Recognition of a Heimdallarchaeum acetyltransferase by a helical minibinder

A protein surface that mixes exposed hydrocarbon with polar loops poses a double problem: a partner must cover the oily side chains while satisfying the charges and backbone groups beside them. Such a site occurs on the ribosomal protein S18-alanine N-acetyltransferase of Heimdallarchaeum, and the partner here is a three-helix binder of 65 residues. All structures and outcomes come from a prediction model, and real binding may differ.

Target: MIRIREMQTEDIVDVYDLERITFAFPFPELYISLIFFQNPDLCFALEIDVNLSNNNNSYSKIIGFILGGRSSFKSEAHILSIAIHRNFRKKGYGKMILRYFITRVKELGFNSIKLEVRVTNNYAINLYEKMGFKRIRTIRKYYEDRENAYLYRLIL

Starting binder: MSLKEEIAELRRLWEKQTAGMSPIRRKKMMDLLDEVMEKIEAEDGKIEKSIKFLENGIRILRENQ

On the target, a helical stretch presents L30, Y31, L34, F37 and Q38, while loops supply F25, F27, P28, Y142 and E144. Each variant is made from the running best, initially the starting binder, and compared with it.

1. The first variant combines R25Q, L33F, F53Y and L61E. Binder R25 hydrogen-bonds to the target's backbone and forms a salt bridge with its E144. Binder L33 touches target L34, F53 lies against target S33, L34 and F37, and L61 meets target L30. Predicted affinity is far lower, and the model finds no reliable binding arrangement. Losing a salt bridge and adding polar groups to oily contacts could both contribute.

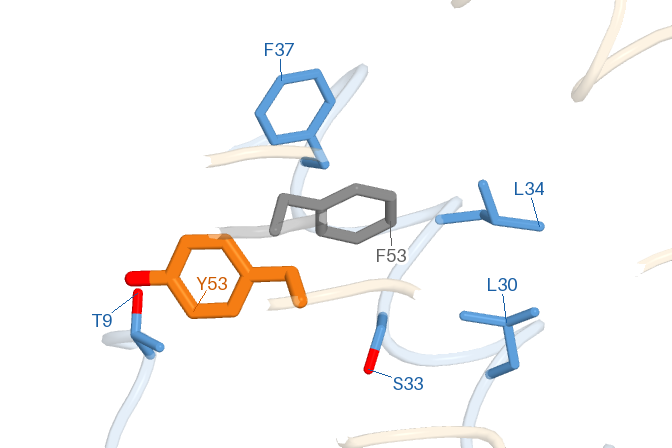
F53Y, with the variant overlaid on the earlier design's pose, near target L30, S33, L34 and F37; the old side chain is gray, the new one orange and target residues blue. Each close-up shows one of several predicted models, with close polar atoms joined by dashes; the text counts only contacts that most of the models share.

2. W14F shrinks a helix 1 ring that rests on target P28, L30, Y31 and L34, while K28E reverses a helix 2 charge that hydrogen-bonds to target Y142. Computed binding goes up, and this variant becomes the running best. F14 keeps target L30, Y31 and L34, binder Q17 reaches target P28, and binder S22 gains a hydrogen bond to the backbone of target Y142. The smaller ring may let neighbors settle, though neither mutation is isolated. The gain comes despite the new E28 lying near a like charge, target E116.

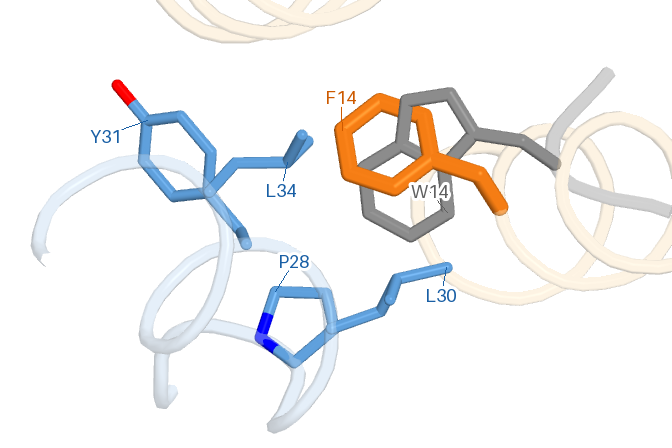
W14F beside target P28, L30, Y31 and L34.

3. L32E and V36K put charges on helix 2, where the leucine contacts target Y31, L34, I35 and Q38 and the valine contacts target L34, F37 and Q38. The pair is predicted to be harmful. Binder E32 hydrogen-bonds to target Y31 and binder K36 to target Q38, but their packing extends to fewer neighbors. The new bonds probably fail to repay the cost of stripping water from charged groups.

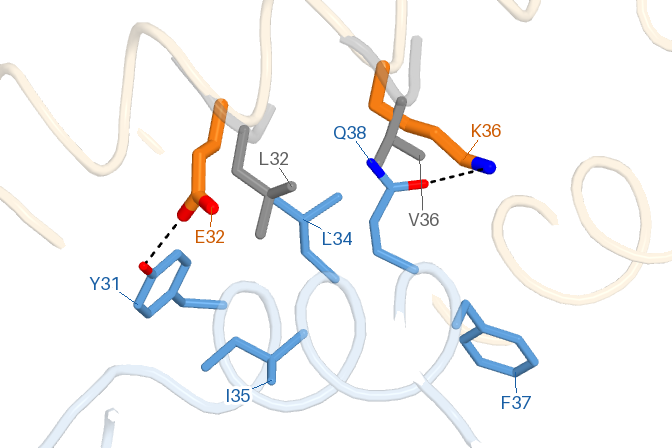
L32E and V36K with target Y31, L34, I35, F37 and Q38.

4. Next come M29H, F53L, N56D and R62Y. Binder M29 sits against target F27, P28 and Y31, and F53 against target S33, L34 and F37, whereas N56 and R62 have no lasting contact. Computed binding falls sharply, leaving no trustworthy model of the complex. Loss of the aromatic ring at position 53 is one possible cause among several.

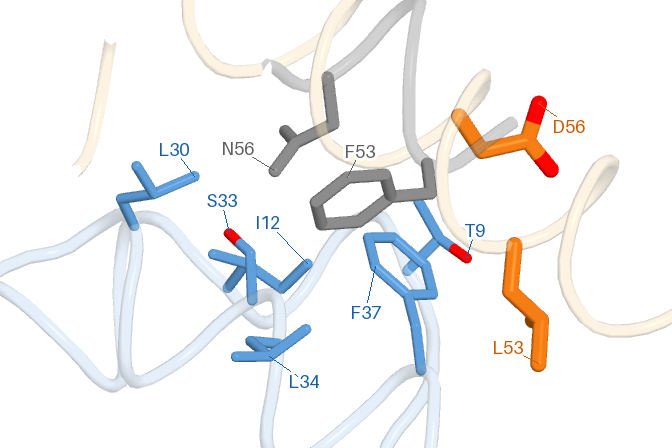
F53L and N56D near target T9, I12, L30, S33, L34 and F37.

5. Q17L and E35T replace two polar binder residues, one touching target P28 and the other hydrogen-bonding to target Q38. Predicted affinity is much lower. L17 still meets the proline, but T35 no longer engages the target. Threonine may be too short for the hydrogen bond, and its branching near the backbone suits a helix poorly.

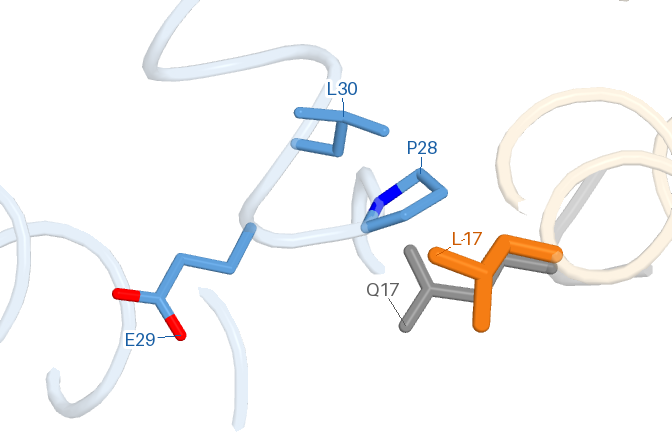
Q17L next to target P28, E29 and L30.

6. This variant carries F14K, Q17A, M21P and K49M. In the running best, binder F14 covers target L30, Y31 and L34, while the other three touch target P28, E144 and F37, respectively. The combination is predicted to be very harmful. The binder shifts and positions 14, 17 and 21 disengage, although M49 finds target F36, F37 and P40. That patch apparently cannot make up for the lost grip around helix 1.

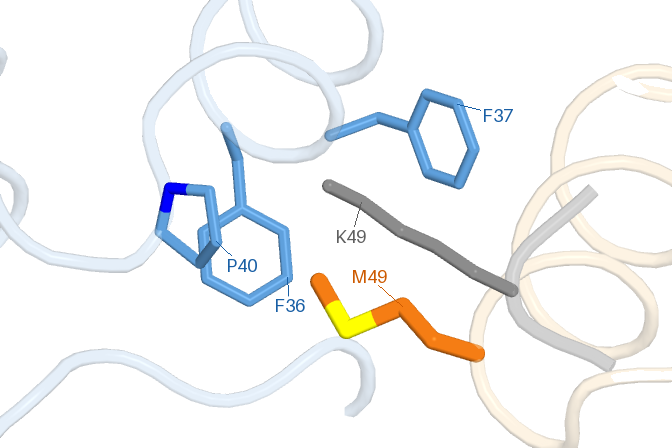
K49M beside target F36, F37 and P40.

7. L33V shortens a binder side chain that touches target L34, and E63D shortens one with no steady partner. Computed binding goes down. V33 retains its contact, and the loss of binder M21's contact with target E144 offers little explanation. Both new residues favor helices less than the old ones, which may matter.

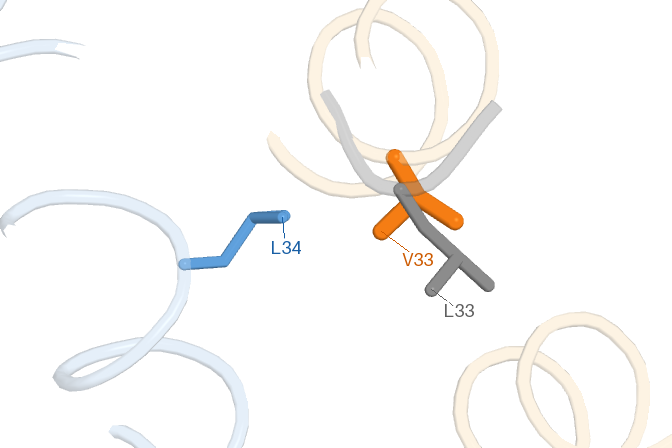
L33V against target L34.

8. S22R and R25G alter the region around the start of helix 2. Binder S22 hydrogen-bonds to target Y142 and E144, and R25 lies along target Y142, Y143 and E144, forming a salt bridge with the last. Predicted affinity drops steeply, and the binder cannot be placed with confidence. An arginine three positions earlier seems no substitute, and glycine may also loosen the helix.

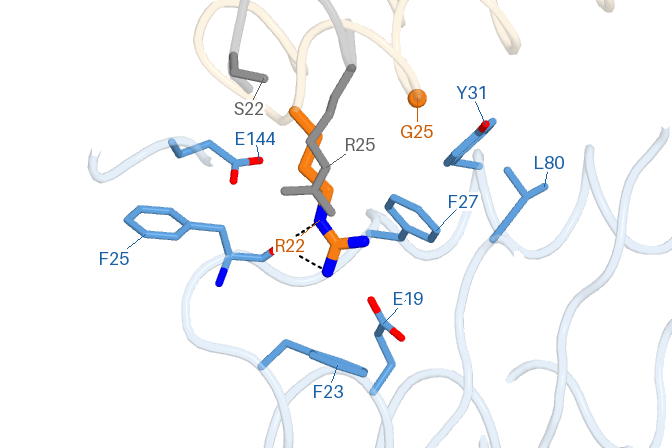
S22R and R25G with target E19, F23, F25, F27, Y31, L80 and E144.

9. F14G, Q17S, R25K and E35Q change the binder's contacts with, in order, the target's L30, Y31 and L34 patch, its P28, its loop around E144, and its Q38. Together they are predicted to be harmful. G14 only grazes target L30 and Q35 loses the hydrogen bond, while S17 still touches target P28. K25 preserves the salt bridge, which may explain why this variant fares less badly than those that remove the positive charge.

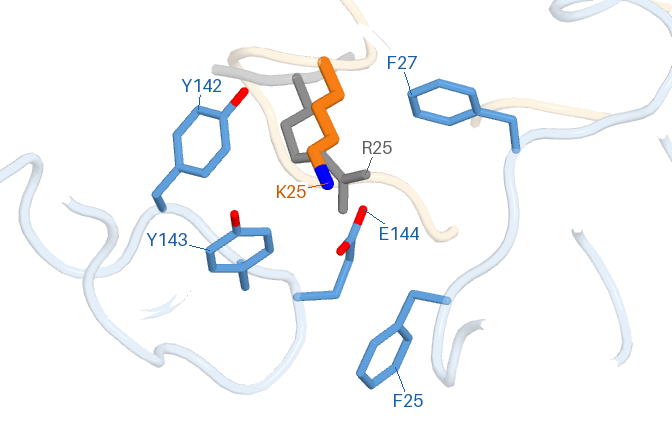
R25K near target F25, F27, Y142, Y143 and E144.

10. V36F enlarges the binder residue facing target L34, F37 and Q38, and I60K adds a charge where isoleucine touches target E29. Computed binding goes down greatly. F36 keeps the same neighbors and K60 forms a salt bridge with target E29, yet binder F14 loses target L34 and binder E35 loses its hydrogen bond. The bulky ring may wedge the surfaces apart, and an exposed salt bridge often contributes little.

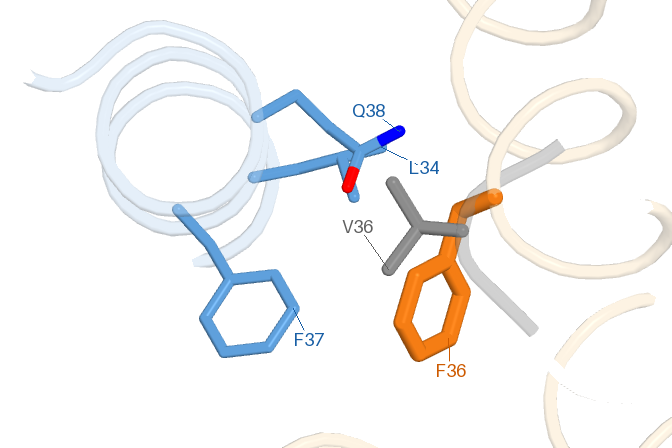
V36F facing target L34, F37 and Q38.

11. I40E is paired with N56L. Binder I40 rests on target F37, while N56 has no persistent contact. Predicted affinity is far lower. L56 reaches target I12, but E40 leaves the aromatic ring, and binder L32 loses target Y31 and Q38. A carboxylate is probably a poor neighbor for the ring, and the new peripheral contact does not compensate.

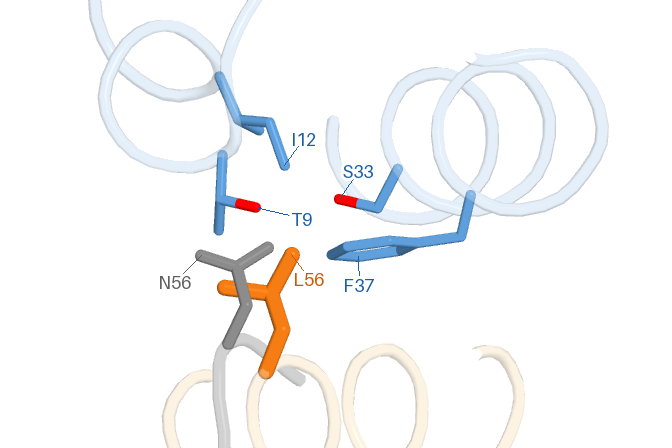
N56L near target T9, I12, S33 and F37.

12. L32V, I40M, F53I and I60A exchange nonpolar residues for other nonpolar ones. Between them, the first three originals cover the target helix from Y31 to Q38, and binder I60 touches target E29. The set is predicted to be strongly harmful. V32 holds only target Y31, and the other three lose steady contact. Oiliness alone seems insufficient without the right reach and shape.

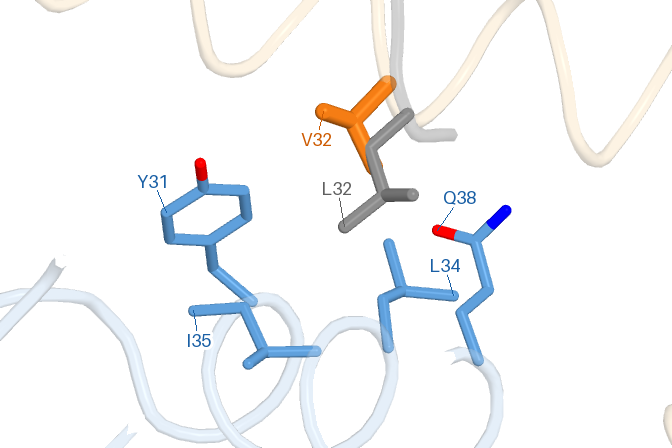
L32V with target Y31, L34, I35 and Q38.

13. M29L and L32I make conservative changes in helix 2, where the methionine meets target F27, P28 and Y31 and the leucine meets target Y31, L34, I35 and Q38. Computed binding falls a long way, with no dependable docked structure. Both mutations move branching toward the backbone, which a closely fitted surface may not accommodate.

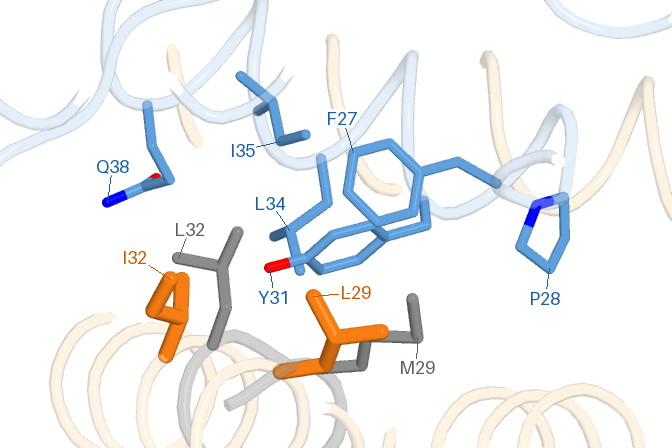
L32I and M29L beside target F27, P28, Y31, L34, I35 and Q38.

14. M29H returns, now with E38A, G57A and I60M. Binder M29 contacts target F27, P28 and Y31, E38 has no steady partner, G57 grazes target L30, and I60 touches target E29. The combination is predicted to be helpful and becomes the running best. H29 keeps the methionine's neighbors, M60 adds target L30, and the alanines make no new contacts but may steady their helices. No mutation can be credited alone, though histidine by itself is now an unlikely explanation for variant 4.

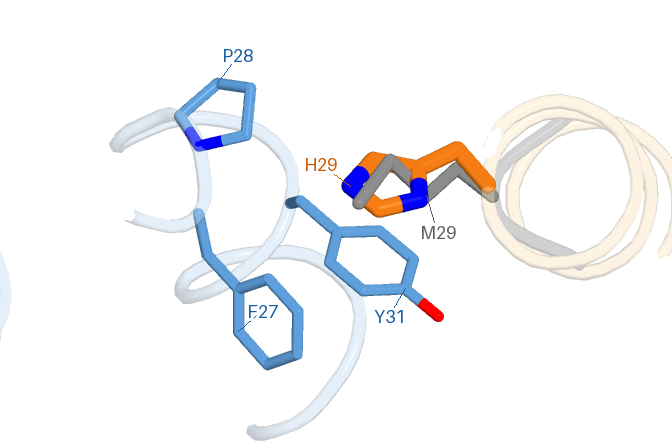
M29H against target F27, P28 and Y31.

15. M21H, E35Q and F53K accompany the reversion H29M. Binder M21 touches target P28, H29 meets target F27, P28 and Y31, E35 hydrogen-bonds to target Q38, and F53 covers target S33, L34 and F37. Predicted affinity is much lower. M29 keeps the same partners and H21 gains a hydrogen bond to the backbone of target P26, but Q35 makes only glancing contact and K53 disengages. Uncovering the target's oily helix plausibly outweighs the new bond.

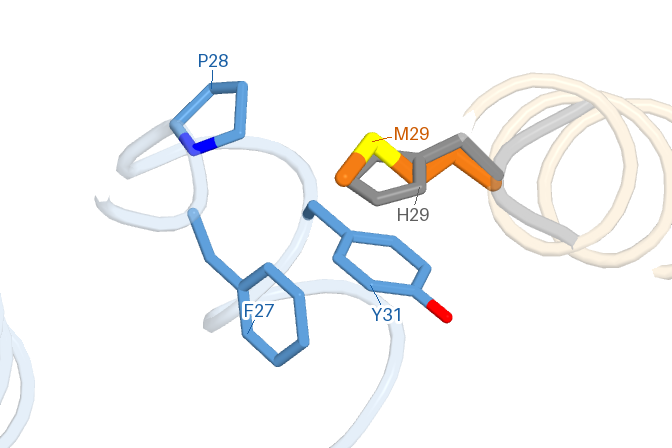
H29M against target F27, P28 and Y31.

16. F53M and E55K both lie in helix 3, where the phenylalanine packs against target S33, L34 and F37 and the glutamate has no regular contact. Computed binding goes down sharply, and no convincing complex emerges. Flexible methionine probably cannot replace the broad, rigid ring, although the charge reversal may contribute.

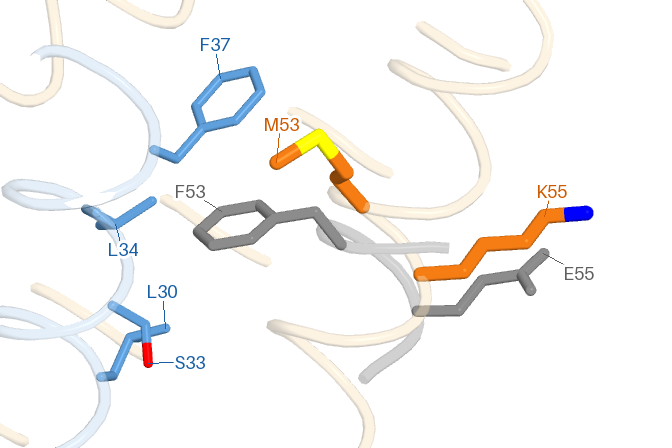
F53M and E55K with target L30, S33, L34 and F37.

The best design overall is variant 14, which carries W14F, K28E, M29H, E38A, G57A and I60M. Its interface is modelled with confidence, and its predicted affinity is far higher than that of the starting binder.

Final binder: MSLKEEIAELRRLFEKQTAGMSPIRRKEHMDLLDEVMAKIEAEDGKIEKSIKFLENAIRMLRENQ

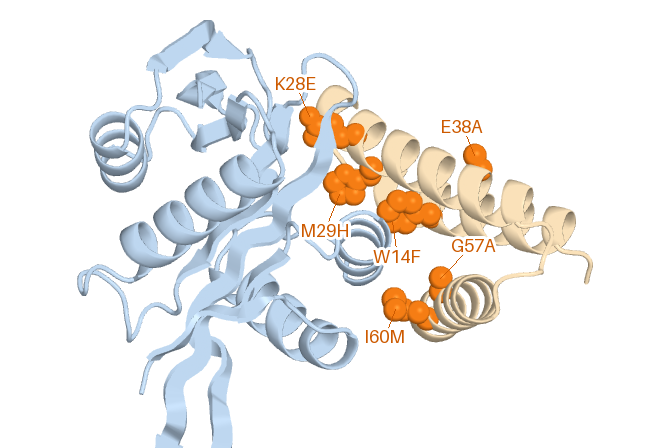
The whole final complex, with the target pale blue, the binder pale orange and side chains that differ from the start as orange spheres.

The predictions favor a closely fitted nonpolar face over target L30, Y31, L34 and F37, though every inference rests on mutations made in groups. The binder provides that face with aromatic rings at 14 and 53, leucine at 32 and 33, a compact valine at 36 and isoleucine at 40. Every variant replacing F53 is predicted to be much worse, and every one replacing L32 also loses ground. Histidine or methionine at binder position 29 fits against target F27, P28 and Y31, and methionine at 60 extends the cover to target L30.

At the polar margins, the predictions favor binder S22 and a positive residue at 25, preferably arginine, for the target loop bearing Y142 and E144, along with binder E35 for target Q38. They disfavor charges within the oily face, extra bulk at 36, altered branching at 32, and new hydrogen bonds or salt bridges gained at the expense of packing.